# Tuning a nanobody against a Tox-URI2 protein

The target is a Tox-URI2 domain-containing protein from Bacteroidota.

Target sequence: MYAYVRDVNNRIDPLGLDDLYALVARKDGWYPVFEYGKKNPIGEMFLKEGDLWKIGTSKDALKRYTQKYLEGVGVEMKILHTDISRKATLLLERMKIKGYEAWKGFLPPGNKCHH

Starting nanobody sequence: QVQLVESGGGLVQAGGSLRLSCAASGRTSLIVGMGWYRQAPGKQRELVAAIFGGGNTEYGDFVKGRFTISRGNAKNTVYLQMNSLSVEDTAVYYCAAEDFLNINFNPNSEEAYDYWGQGTQVTVSS

Modelled complex:
Amino acid sequence: MYAYVRDVNNRIDPLGLDDLYALVARKDGWYPVFEYGKKNPIGEMFLKEGDLWKIGTSKDALKRYTQKYLEGVGVEMKILHTDISRKATLLLERMKIKGYEAWKGFLPPGNKCHH
Amino acid sequence: QVQLVESGGGLVQAGGSLRLSCAASGRTSLIVGMGWYRQAPGKQRELVAAIFGGGNTEYGDFVKGRFTISRGNAKNTVYLQMNSLSVEDTAVYYCAAEDFLNINFNPNSEEAYDYWGQGTQVTVSS
């Protein structure tokens, strides 16, 4: 598993390079829950400080969200990897989401799904 | 802040069995894997067993089917069932846990585990 991810990361990706990031709760409180195909939240979930809200990918994670948006939701960004191939980034994102759900029993509330 | 507490260690005769337990407390929301390492005097710490999301497991080569790792009903509790113990299994056994945010993906590397317990002594007498 990990060796496959490293091998994919070493290949040239014509779609460019991406970052892998997590958004974690800054404080105890209620956080919006999303679902695939829905623009608006479908509910709320209580998260404690440090709990995972969302994992995502972006060409530039530091520019993906405004500071106002992050403060509004109440989350803080943690960069996990920078400038890795898009294929490796998507594989890692999927693996982390699936591992999280299998261990915890639910998806991160900010992630719409893991299809 | 995560605290890992081991229990179940002690003295056992060769050929006997022990069951170790580890419970995580505190900020456990990001734990996504747990495992056991051991260290005998004068030796390097080595992987005994690890369990990850989906029930995937990894064992050290020396285990040879004698030990089994499992998760308890509480999500952040793991057990190590140790059967057919020999004197060579005498060591301090450490519980370890992987944080979701950890960037090291090798389960055989100590660096893949962000949290460690204080350890529990297992002594196997002949």

All structures and binding outcomes here are computer predictions, and none was measured.

## 1. P107->Y

The nanobody's P107, in CDR3, had no lasting contact with the target. The P107->Y variant showed essentially unchanged predicted binding. Tyrosine found no steady partner either, which may explain why the extra bulk mattered little. The starting design remained the parent sequence.

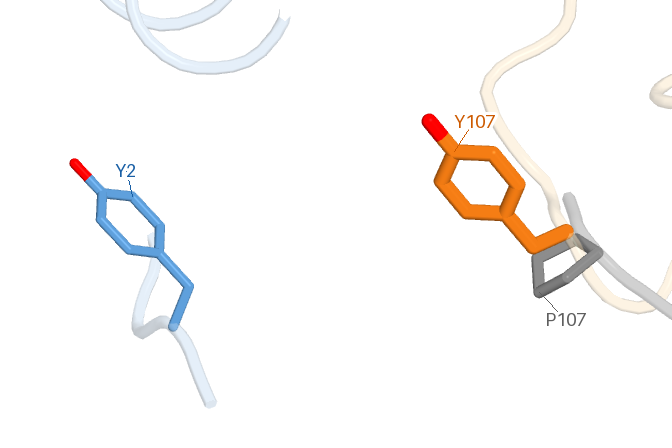
P107->Y near target Y2, with the old side chain in gray, the new one in orange and the target residue in blue. These views use one predicted model apiece and draw its polar contacts as dashes; only those that persist from model to model count as bonds in the text.

## 2. L101->W

L101, also in CDR3, rested against target L80. In silico, the L101->W variant's affinity fell sharply relative to the parent sequence. The nanobody could no longer be placed on the target with confidence, leaving no new contacts to interpret. Tryptophan may simply be too large for this spot, and leucine stayed.

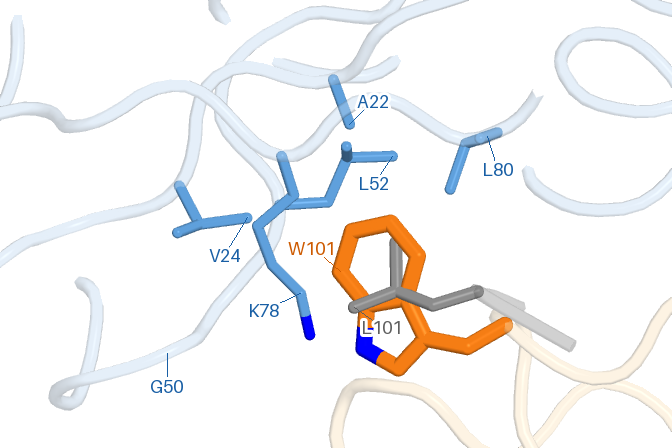
L101->W with target A22, V24, G50, L52, K78 and L80.

## 3. L101->D

This mutation replaced the same leucine, the partner of target L80, with a small acidic residue. L101->D was predicted to impair binding severely and was dropped. Again, no reliable binding arrangement emerged. Excess size cannot explain this case, but placing a charge against a hydrophobic surface is usually costly.

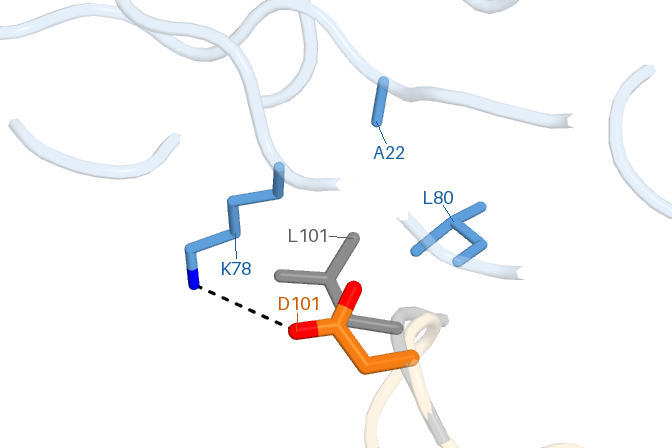
L101->D with target A22, K78 and L80.

## 4. M34->Y

M34 in CDR1 lay against target W103. The M34->Y variant showed poorer predicted binding, so methionine was retained.

Tyrosine still touched W103, but the nanobody's I31 lost its packing against that residue and N76 lost its hydrogen bond to it. Nanobody V32 also parted from target Y100. The rigid ring probably unsettled a fit that flexible methionine allowed, and new contacts between nanobody R27 and target E49 did not make up for it.

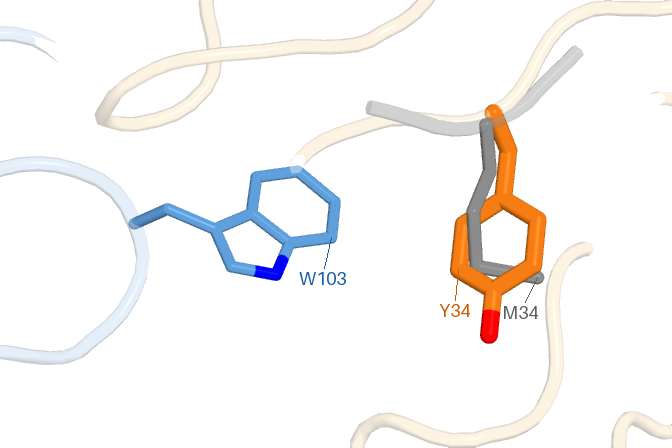
M34->Y beside target W103.

## 5. L101->I

Here the leucine touching target L80 gave way to its isomer. The L101->I variant showed a steep decline in computed affinity relative to the parent sequence and was discarded. It too gave no trustworthy model of the complex. Isoleucine is just as large and similarly hydrophobic but branches closer to the backbone, so the three substitutions together suggest that this position depends on leucine's particular shape.

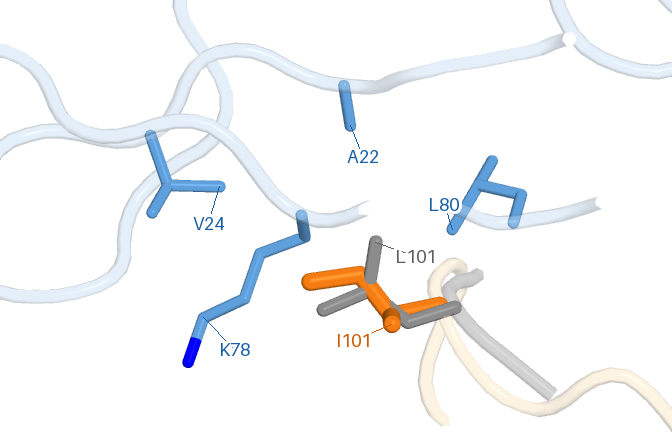
L101->I with target A22, V24, K78 and L80.

## 6. I103->T

I103 was another CDR3 residue leaning on target L80. I103->T was predicted to improve binding, and this variant became the parent sequence.

Threonine kept the L80 contact, and a smaller, more polar side chain may sit more comfortably there. Nanobody R27 also gained a hydrogen bond to the backbone of target E49. That bond had appeared with P107->Y and M34->Y too, however, so the contacts do not fully explain the gain.

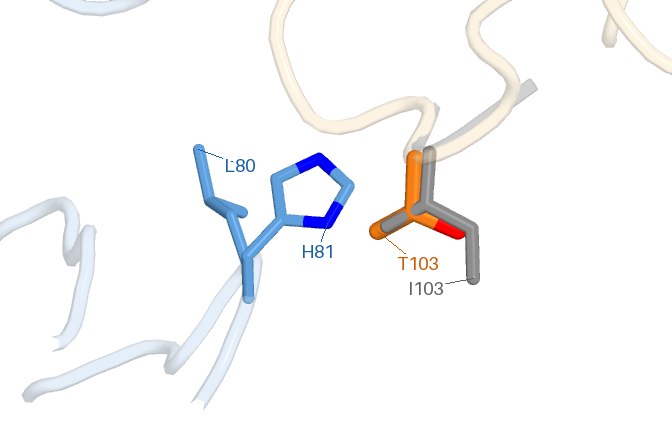
I103->T with target L80 and H81.

## 7. E98->A

E98 in CDR3 had no regular partner on the target. The E98->A variant showed about the same predicted binding and was not carried forward. Alanine made no lasting contact either, suggesting that the negative charge contributed little to the interface.

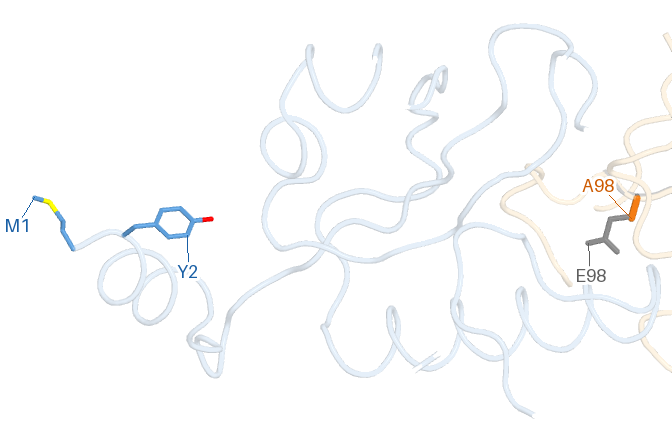
E98->A near target M1 and Y2.

## 8. F100->V

The nanobody's F100, in CDR3, nestled against target L52, I55, K96 and Y100, and its backbone formed a hydrogen bond to K96. In silico, the F100->V variant's affinity improved over the parent sequence. The mutation was carried forward alongside I103->T.

Valine preserved the hydrogen bond and the packing against target K96 and Y100, while giving up L52 and I55. The contacts alone do not explain the improvement, though the large ring may have been a strained fit that valine relieved.

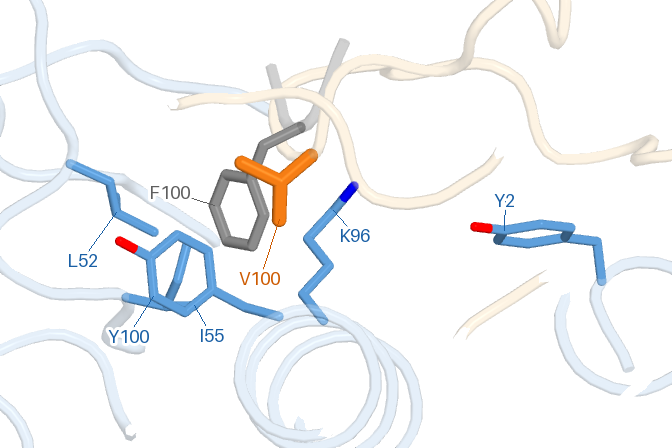
F100->V among target Y2, L52, I55, K96 and Y100.

## 9. E111->K

This mutation reversed the charge of E111, a CDR3 residue with no stable target contact. E111->K was predicted to make little difference to binding, and the parent sequence stood. Lysine did not engage the target either, and the position probably lies too far away for its charge to matter.

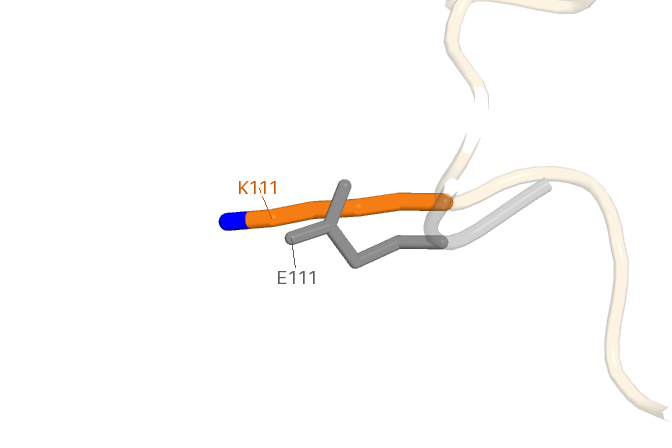
E111->K, with no target residue close enough to show.

## 10. D99->S

D99 in CDR3 made no persistent contact with the target. The D99->S variant showed practically unchanged predicted binding and was set aside. Serine likewise found no partner. Although it neighbors the nanobody's V100, this side chain seems to play little part in recognition.

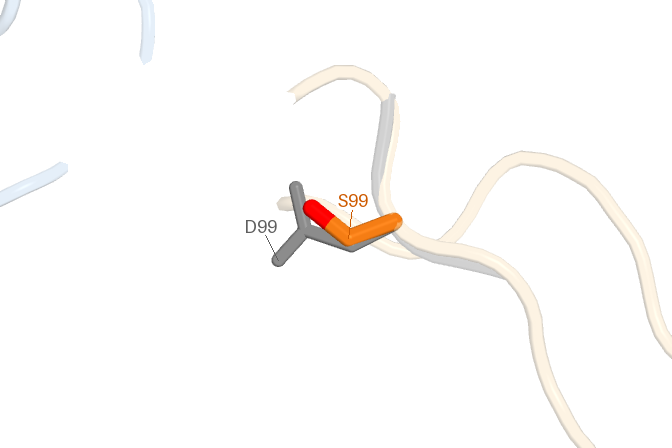
D99->S, with no target residue near enough to be drawn.

## 11. F105->I

In the parent sequence, F105 of CDR3 sat against target V5, H81 and L92. The F105->I variant's computed affinity was on par with that of the parent sequence, which was kept. Isoleucine held on to H81 alone, suggesting that the ring's wider reach added little.

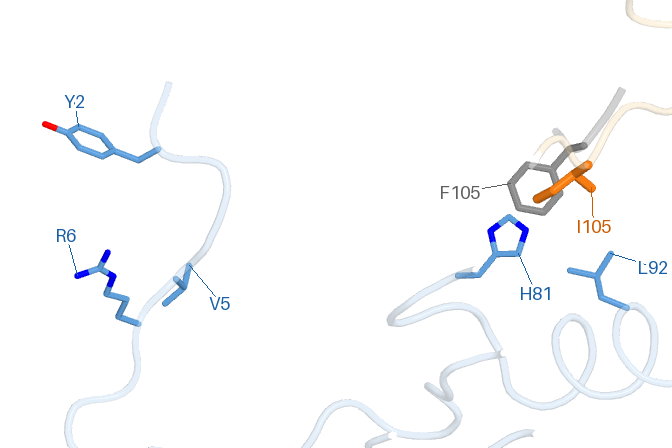
F105->I with target Y2, V5, R6, H81 and L92.

## 12. F105->L

Leucine was next to replace the ring that touched target V5, H81 and L92. F105->L was predicted to leave binding much as it was, so phenylalanine stayed. Leucine reached H81 and L92. All three side chains were hydrophobic and contacted H81, which may be all this position needs.

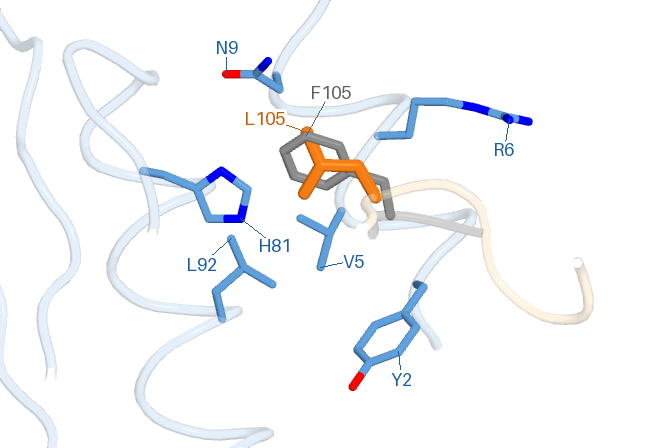
F105->L with target Y2, V5, R6, N9, H81 and L92.

## 13. G53->I

G53 in CDR2 only grazed target G99, A102 and W103. The G53->I variant showed no real change in predicted binding and was not adopted.

Isoleucine settled against target M95 and G99. Elsewhere, nanobody V32 gained contact with target W103, and nanobody P107 with target M95. The added packing brought no clear benefit, perhaps because fitting a branched residue in place of glycine carried its own cost.

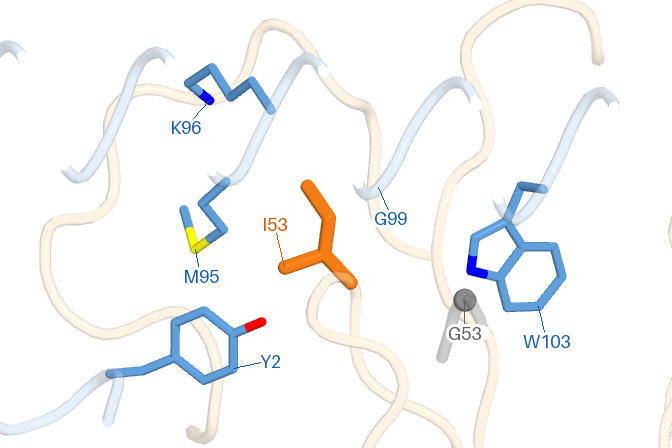
G53->I with target Y2, M95, K96, G99 and W103, with the previous nanobody overlaid on the new pose.

## 14. L30->I

L30 in CDR1 pressed against target D51 and L52. In silico, the L30->I variant's affinity dropped far below that of the parent sequence, and leucine was kept.

Isoleucine merely brushed target G50 and D51 and lost L52. Nanobody V100 stopped packing against target K96 and Y100, and nanobody N76 lost its hydrogen bond to target W103. New contacts from the nanobody's V32, L101 and F105 did not compensate. Moving the branch point seems to have shifted the fit well beyond CDR1.

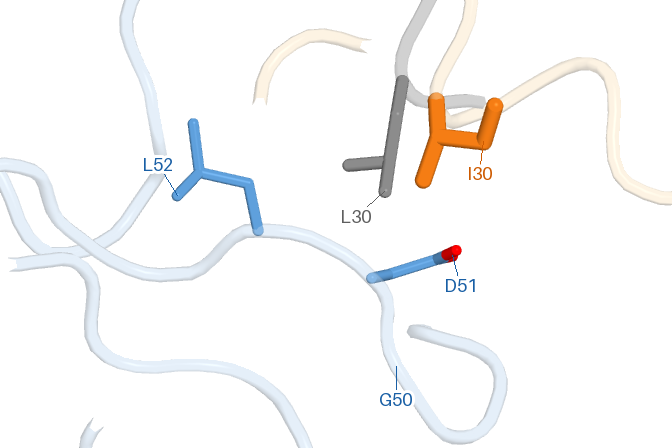
L30->I with target G50, D51 and L52.

## 15. N106->D

N106 in CDR3 made only glancing contact with target Y2. N106->D was predicted to have little effect on binding and was not retained. Aspartate lightly touched target Y2 and R6. An acid can pair with arginine, but this encounter was probably too loose to help.

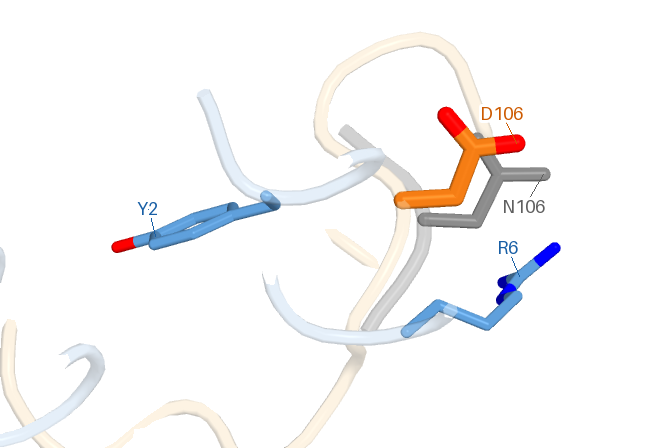
N106->D near target Y2 and R6.

## 16. L30->F

This mutation put an aromatic ring in place of the leucine lying on target D51 and L52. The L30->F variant showed much poorer predicted binding and was discarded.

Phenylalanine rested on target G50 and D51, and nanobody V100 lost its packing against target K96. Both replacements for L30 thus gave up L52 and disturbed V100, suggesting that leucine's fit helps seat CDR3 as well.

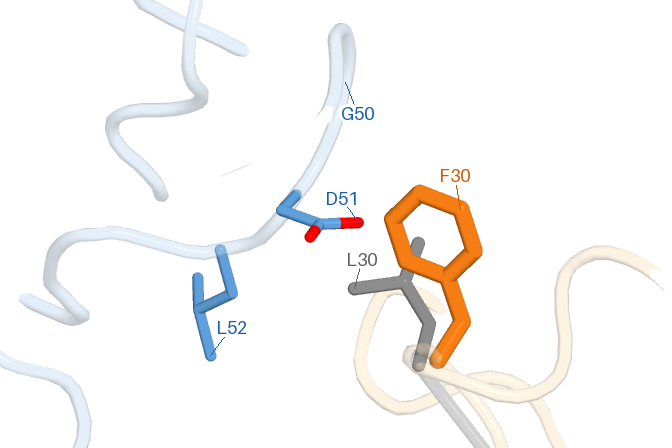
L30->F with target G50, D51 and L52.

## 17. G33->K

G33 in CDR1 just skimmed target W103. The G33->K variant's modelled affinity was level with that of the parent sequence, which stayed in place. Lysine also made only faint contact with W103, so its long side chain probably found room without adding a useful interaction. Nanobody V32 gained packing against W103, while nanobody R27 lost its hydrogen bond to target E49.

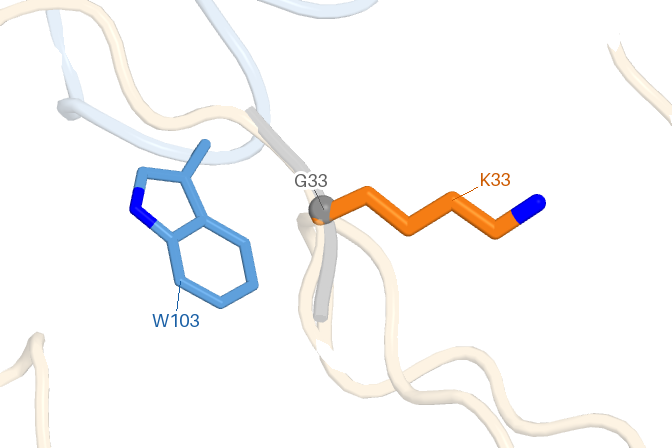
G33->K beside target W103.

## The resulting design

The best design carried I103->T and F100->V, and its predicted binding was far better than that of the starting nanobody.

Final sequence: QVQLVESGGGLVQAGGSLRLSCAASGRTSLIVGMGWYRQAPGKQRELVAAIFGGGNTEYGDFVKGRFTISRGNAKNTVYLQMNSLSVEDTAVYYCAAEDVLNTNFNPNSEEAYDYWGQGTQVTVSS

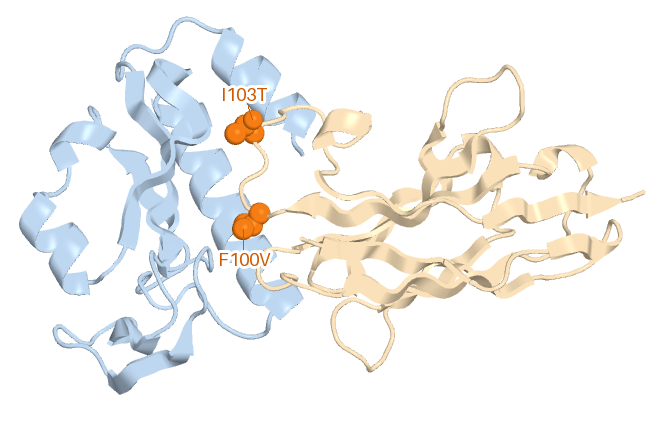
The final complex, with the target in pale blue, the nanobody in pale orange and the side chains from F100->V and I103->T as orange spheres.

## What this target wants from a binder

The predictions favor a binder that surrounds target W103. The nanobody's I31, M34, I51 and R71 packed around it, with hydrogen bonds from the I31 backbone and from framework residues R71 and N76. Flexible methionine suited position 34 better than tyrosine. Nearby, nanobody R27 formed a salt bridge with target D51, and S29 made hydrogen bonds to target D51 and K104.

They most strongly favor leucine at binder positions 30 and 101, against target L52 and L80 respectively. Aromatic residues and even isoleucine sharply reduced predicted binding at both, as did aspartate at 101.

Elsewhere in CDR3, the predictions favor compact side chains: valine at 100 against target K96 and Y100, and threonine at 103 against target L80. Position 105 accepted phenylalanine, leucine or isoleucine against target H81. Changing charge or adding bulk at positions with little target contact offered no clear gain. Above all, the predictions favor preserving the two leucines and avoiding a bulky ring at binder position 34.